# Redesigning a nanobody against a Dyadobacter jiangsuensis ferric uptake regulator family protein

Target sequence: MIHSDSQSSALECLTAFFTRIQKDPKIGPSHIALYLTIWKETISSGNPGHLAIYSRSLMKGAKINSSSTYSRVLKDLCNGGYICFEPSYFHNQPSRYLLVPP

Starting nanobody (VHH): QVQLQESGGGLVQAGGSLRLSCAASGSGYVIVATGWYRQAPGKEREFVAGITFSGRTDYADSVKGRFTISRDNAKNTVYLQMNSLKPEDTAVYYCAVITVSGFVGLNRGADGYNYWGQGTQVTVSS

Backbone model:
Amino acid sequence: MIHSDSQSSALECLTAFFTRIQKDPKIGPSHIALYLTIWKETISSGNPGHLAIYSRSLMKGAKINSSSTYSRVLKDLCNGGYICFEPSYFHNQPSRYLLVPP
Amino acid sequence: QVQLQESGGGLVQAGGSLRLSCAASGSGYVIVATGWYRQAPGKEREFVAGITFSGRTDYADSVKGRFTISRDNAKNTVYLQMNSLKPEDTAVYYCAVITVSGFVGLNRGADGYNYWGQGTQVTVSS
């Protein structure tokens, strides 16, 4: 069980995301798909605070077929303050993601 | 705005221990990494330890095995437990944070940190 405060916080993140992107011309459909995939995996993970997942799982969920598109889309989400990303230092460990609270 | 307050510094004999605290306050911020830096007189500020939002830590080689960084999210506070202190650990210790940024990795360089505390003096006597 994620704490009820954590579930409320995740919902607040999603609501704020859709409000904020109305004013952000860098955010397009692929960004929205990636954000929603990260959001869905975060609430499913049972790990409060952050998501640990391999990038190819996120790419599959977001329907992003190329690593270069994924990297650009992720960078745009990070620069816009929607997501924080911590890369894995080893190929056998997943990367880590944080939904930025409003 | 984020405001950082260090505490826990003081005078201690070599071999002793101190625990520094970095308490964050203010509104409209998300801290994604916290670092401790120190500056001895006449020296440049140097990285000591850091912790990311996922709990990953990094330590300068000179403090590995002696210092431990940890975080209490409920209190918005990061701690630096300093054991087996040596006279060369004498310095002003600063905490610093990265708030909402692009890619977050442990960064030993100071350039990525956008808020800094005022510092707390640690003096280790022989």

Numbering is sequential along each chain, not by an antibody scheme. The site centered on the target's I83–E86 and R96–L98 strands, with loop residues H50, Y89 and P101 nearby. All three nanobody CDRs reached it.

The structures were modeled, not measured, so every effect on binding is a prediction. Each mutant was made from, and compared with, the template, meaning the best design so far. Changes always name nanobody residues.

## F53W/V100Y/S101R

In CDR2, F53 lay against target H50, C84, E86, Y97 and L98. In CDR3, V100 had no steady contact and S101 grazed target C78, I83 and C84. The mutant scored below the template and was dropped. It could not be placed reliably; tryptophan may have crowded the space F53 filled.

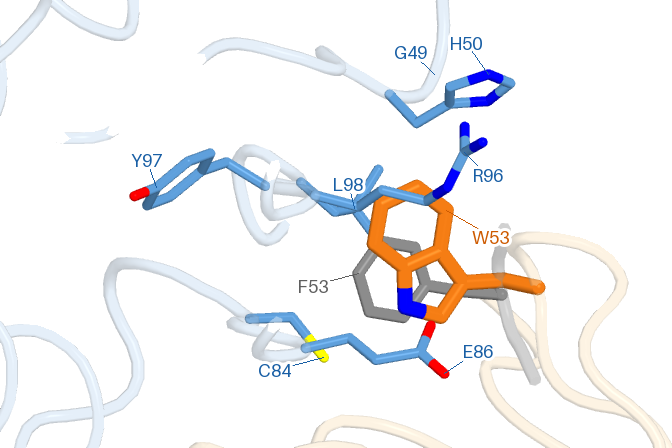
F53W with target H50, C84, E86, Y97 and L98; close-ups show old side chains gray, new ones orange and target residues blue. Throughout, dashed lines are the polar contacts of just the one model drawn; the text goes by what most predictions agree on, which may be fewer bonds.

## Y29R/G105R

Y29 in CDR1 made no lasting contact, and G105 in CDR3 brushed target Y89. The pair brought a predicted gain and became the template. R105 packed against Y89, as arginine readily does with aromatic rings, while R29 stayed free. That contact may have helped, though neither change was tested alone.

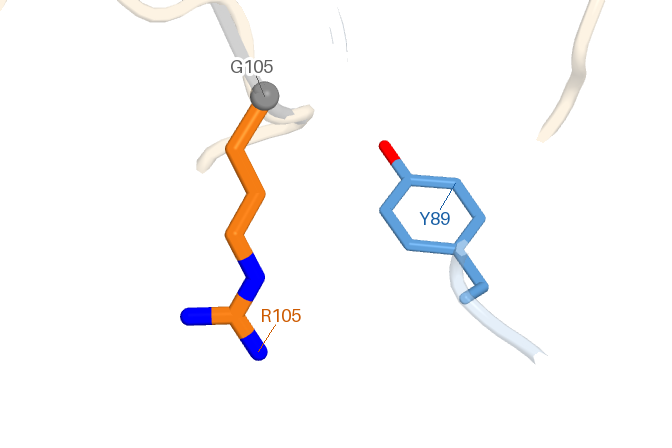
G105R beside target Y89.

## V100F/F103I

Nanobody V100 was still unengaged, while F103 rested on target K75 and F85. This mutant scored above the template and replaced it. I103 met target C78, F85 and P87, F100 found no steady partner, and R105 left Y89. The compact, branched isoleucine perhaps fitted that nonpolar patch better.

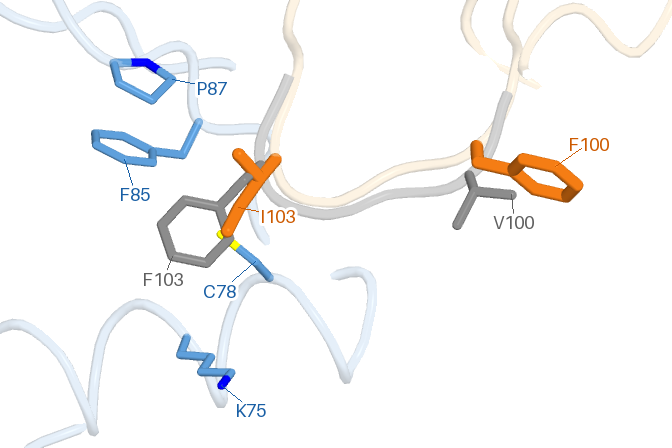
F103I and V100F with target K75, C78, F85 and P87.

## V30L/I103D/V104I

V30 touched target P101, I103 covered target C78, F85 and P87, and V104 formed a backbone hydrogen bond with F85. A large predicted loss ruled the mutant out. No dependable pose emerged. Aspartate is a plausible cause, since burying a charge against nonpolar residues is costly.

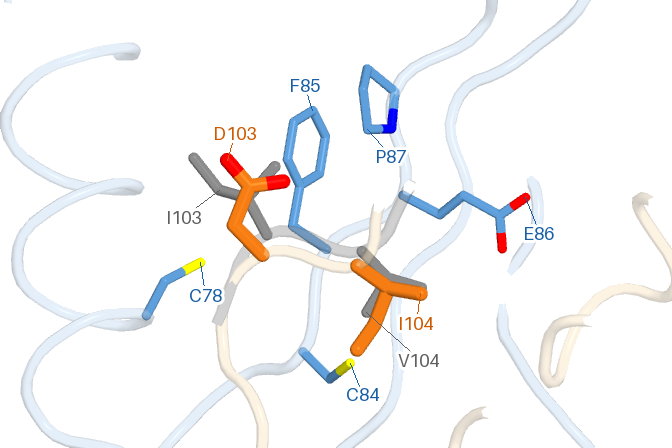
V104I and I103D with target C78, C84, F85, E86 and P87.

## F53Q/R56W/L106Y

F53 filled the patch around target H50 and L98, R56 formed a salt bridge with target E86 and leaned on Y89, and L106 had no steady partner. The mutant scored far below the template. Its placement was uncertain, possibly because an aromatic anchor and a charge pair were removed together.

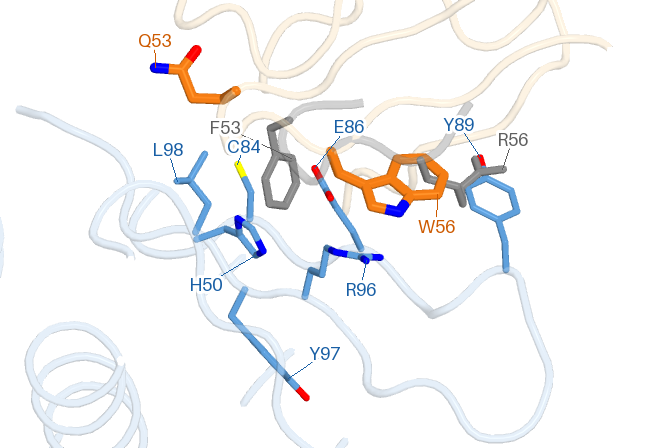
F53Q and R56W with target H50, E86, Y89, R96 and L98.

## G102E/V104L

Both G102 and V104 hydrogen-bonded, backbone to backbone, with target F85. The predicted loss was large, and the template stood. The complex was poorly defined. Such strand-like pairing brings the chains close, and a side chain at 102 may have lacked room or disfavored a conformation open to glycine.

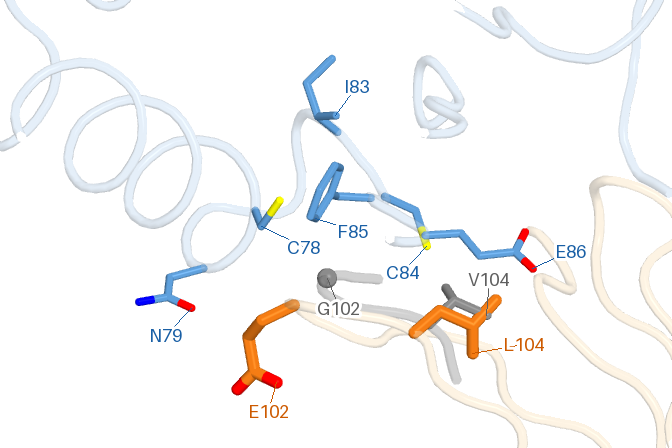
V104L and G102E with target C78, C84, F85 and E86.

## S101Y/V104T/L106Y

S101 skimmed target C84, V104 paired with the backbone of target F85, and L106 was unengaged. This combination fell far below the template, with no trustworthy pose. Threonine keeps valine's shape but adds polarity, and tyrosine adds bulk, so either could have disturbed how CDR3 sat.

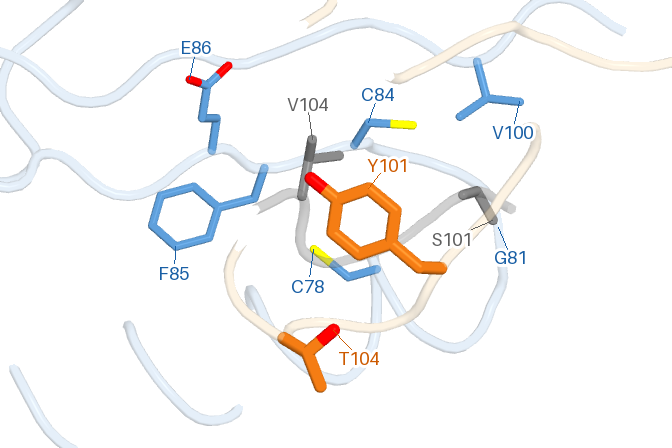
V104T and S101Y, laid onto the template's pose, with target C78, C84, F85 and E86.

## R56E/S101R/R105N

R56 paired with target E86, though it also lay near the like-charged target R96. S101 grazed target C84, and R105 now rested on target P87. The result was a large predicted loss and no convincing pose. Glutamate at 56 would face E86, and that repulsion may have outweighed any attraction to R96.

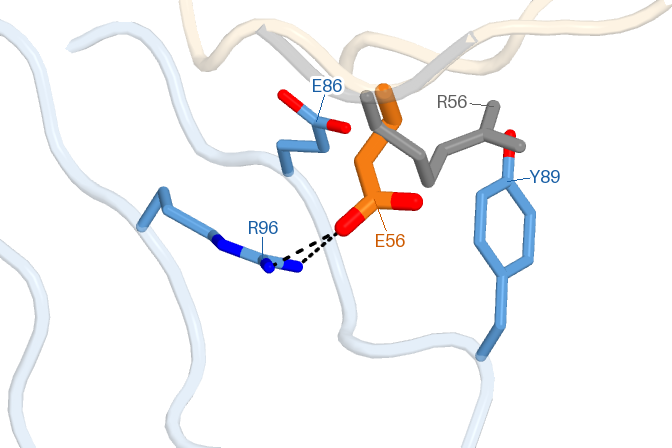
R56E with target E86, Y89 and R96.

## R56K/G102S

R56 engaged target E86 and Y89, and G102 bonded to the backbone of target F85. Although both changes were modest, the mutant scored far below the template and could not be positioned with confidence. Lysine keeps the charge but lacks arginine's flat, multiply hydrogen-bonding tip, and serine restricts the backbone. Either might have been responsible.

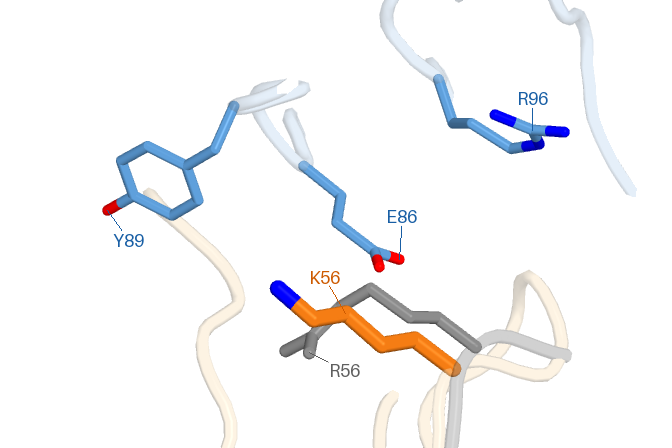
R56K with target E86, Y89 and R96.

## T52S/F53P/R56G

All three CDR2 residues touched target E86: T52 through a hydrogen bond, F53 through packing and R56 through a salt bridge. Replacing them gave a large predicted loss. No reliable pose remained, probably because much of the side-chain surface was gone and proline constrained the loop.

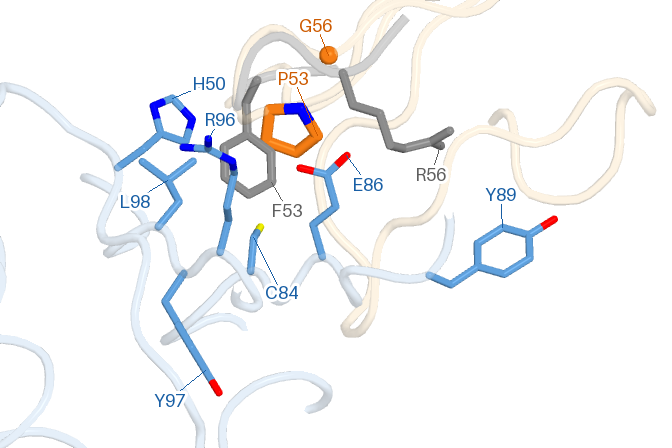
F53P and R56G with target H50, E86, Y89, R96 and L98.

## F53N/S54N/S101G

F53 occupied its usual patch, S54 touched target H50 and R96 and hydrogen-bonded to E86, and S101 brushed target C84. The mutant scored far below the template, leaving it in place. The pose was unresolved. A small polar asparagine at 53 probably could not replace the ring's broad packing.

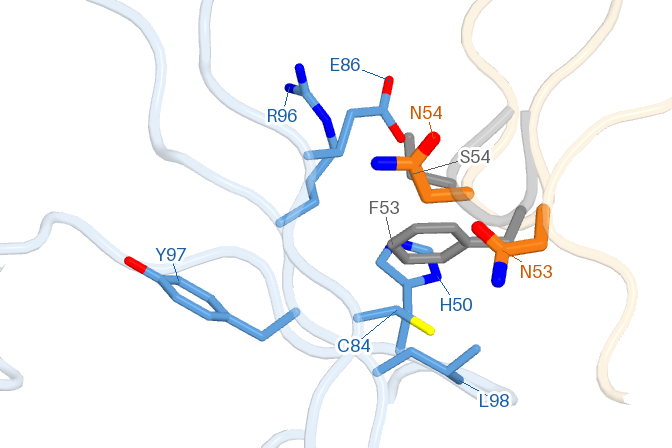
F53N and S54N, laid onto the template's pose, with target H50, E86, R96 and L98.

## A33I

A33 in CDR1 had no steady contact with the target. This single change produced a predicted gain and was carried forward. I33 made no steady contact either, but V104 gained packing on target F85 and E86. The larger side chain may have acted indirectly, supporting CDR3 from within the nanobody.

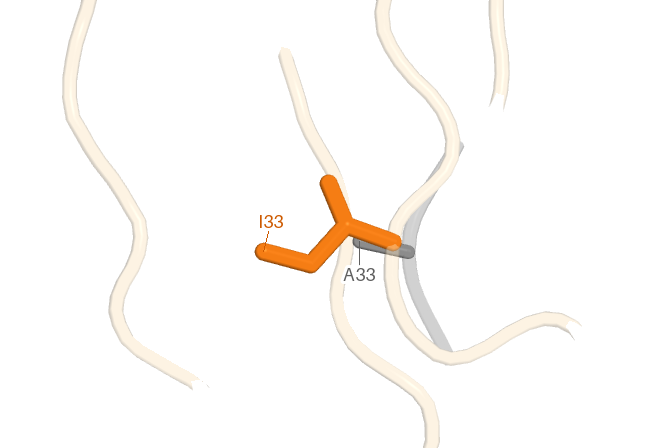
A33I, with no target residue close enough to draw.

## G28T/S101R/N114D

G28 in CDR1 and N114 in CDR3 were unengaged, and S101 grazed target C84. The mutant scored above the template and took over. The new residues added no direct contacts, but nanobody F100 settled onto target G81 and C84, suggesting a helpful loop adjustment. Meanwhile, V104 lost its packing on F85, and R29 approached the like-charged target R20. S101R had appeared in two rejected mutants, so it was evidently not harmful in every setting.

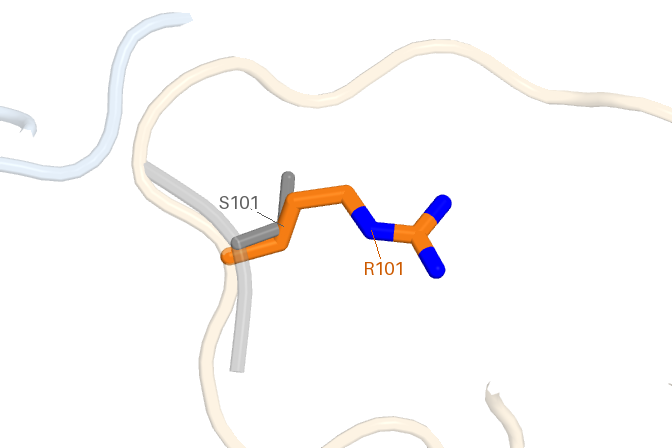
S101R, with no target residue near enough to draw.

## T99G/G109D/G112E

None of these CDR3 residues had a steady target contact. Changing them yielded a predicted gain and a new template. The replacements also stayed unengaged, while V30 left target P101 and R105 left target P87. The contacts did not explain the gain.

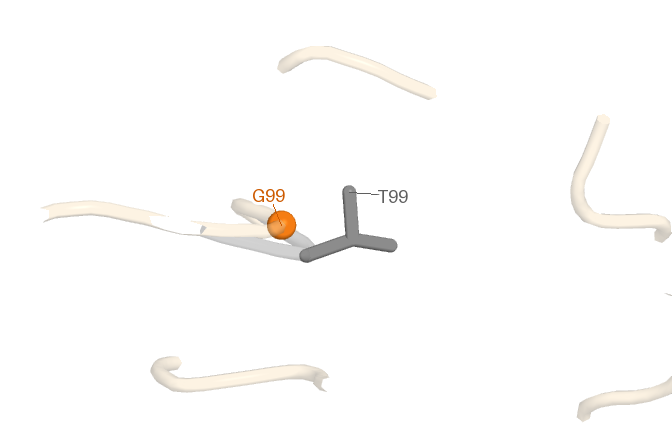
T99G, with no target residue within drawing range.

## V30I/S54W

V30 now touched target L98, while S54 lay against target H50 and R96 and hydrogen-bonded to E86 and R96. The mutant scored far below the template. I30 kept L98, and W54 bonded to the backbone of target G49 and spread over C84, E86 and R96–L98. However, serine's hydrogen bonds vanished, F53 lost H50 and E86, and V32 lost C84. Tryptophan seems to have displaced its neighbor from a better fit.

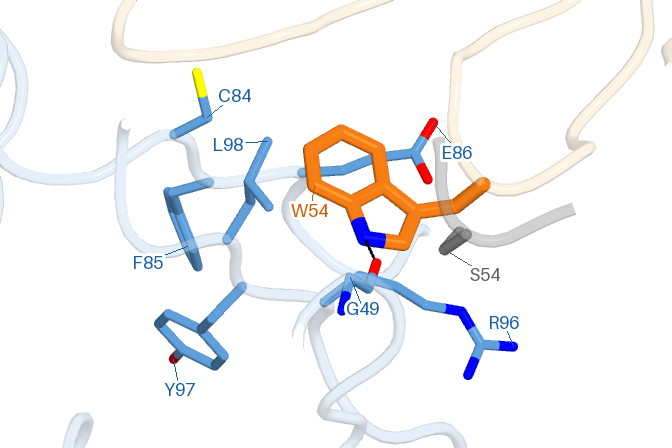
S54W with target G49, C84, E86, R96, Y97 and L98.

## V32G/S54G

V32 packed on target C84, and S54 bonded to target E86 and R96. Removing both side chains caused a large predicted loss. G32 had no steady contact, and G54 made backbone hydrogen bonds to target H50 and R96 but none to E86. F100 also left C84, and V104's packing on E86 was lost. New contacts from V30 and F53 apparently did not compensate.

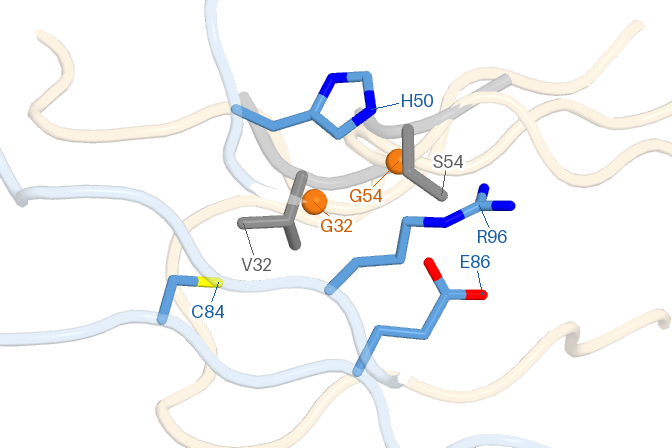
S54G and V32G with target H50, C84, E86 and R96.

## S54R/F100L/L106M

S54 held its bonds to target E86 and R96, F100 lay on target G81, C84 and V100, and L106 brushed target Y89. This mutant ended far below the template, and the pose shifted. R54 bonded to target E86 and the backbones of P87 and P94, L100 traded G81 for target P101, and M106 was unengaged. F53 lost target Y97 and L98, and V32 lost C84, suggesting that the new bonds came at the expense of central packing.

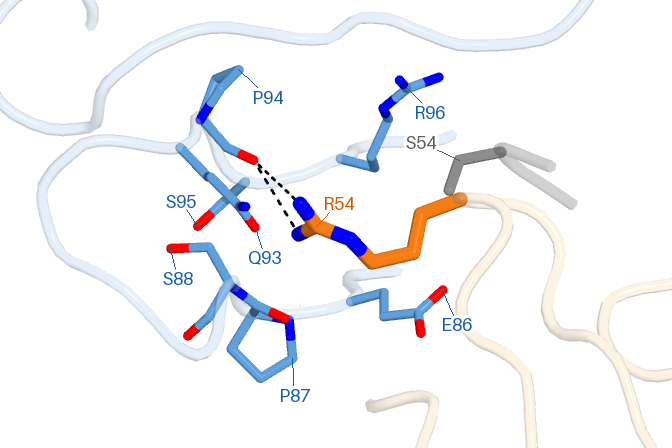
S54R with target E86, P87, S88, P94 and R96.

## R101N

R101 only grazed target C84. Changing it alone gave a large predicted loss, so arginine stayed. N101 grazed C84 just the same, and R105 regained target P87. The contacts left the loss unexplained; an effect on charge or loop shape was possible.

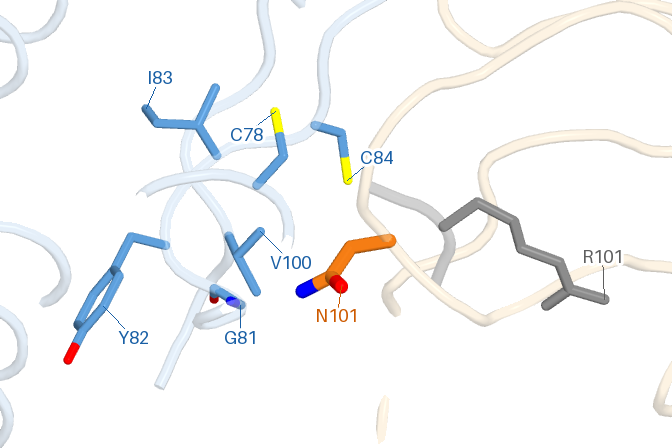
R101N with target C78, G81, I83, C84 and V100.

## The best design

The template established by T99G/G109D/G112E was the best overall. It scored far above the start, with a confidently modeled interface, and carried G28T/Y29R/A33I/T99G/V100F/S101R/F103I/G105R/G109D/G112E/N114D.

Final sequence: QVQLQESGGGLVQAGGSLRLSCAASGSTRVIVITGWYRQAPGKEREFVAGITFSGRTDYADSVKGRFTISRDNAKNTVYLQMNSLKPEDTAVYYCAVIGFRGIVRLNRDADEYDYWGQGTQVTVSS

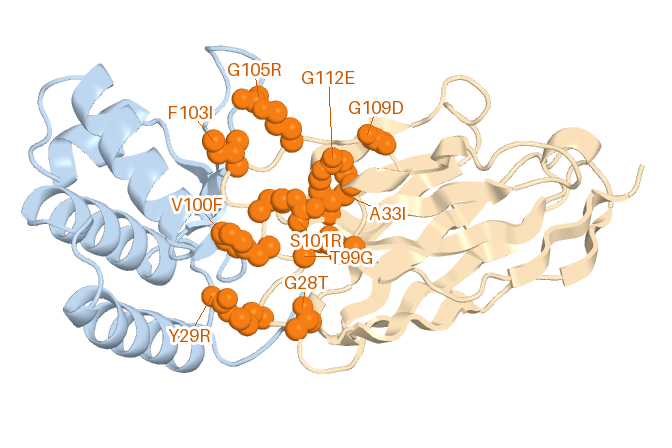
The final complex, with the target pale blue, the nanobody pale orange and side chains that differ from the start as orange spheres.

## What this target wants from a binder

The predictions favored leaving CDR2 intact. Nanobody T52, S54 and R56 surrounded target E86 with hydrogen bonds and a salt bridge, while F53 packed across target H50 and R96–L98. That suggests a phenyl ring at 53, a small hydroxyl side chain at 54 and arginine at 56.

In CDR3, the models favored G102 and V104 pairing with the backbone of target F85, nonpolar I103 on target P87, and F100 on target G81, C84 and V100. Arginine clearly beat asparagine at 101 despite little contact. In CDR1, nonpolar V30 and V32 covered target L98 and C84, R29 rested on target P101, and isoleucine beat alanine at 33.

The predictions argued against bulk at 54, negative charge at 56 or 103, and substitutions at 53, 102 or 104, although all were tested only alongside other changes. The predicted gains came largely from positions with little direct contact, around a preserved core.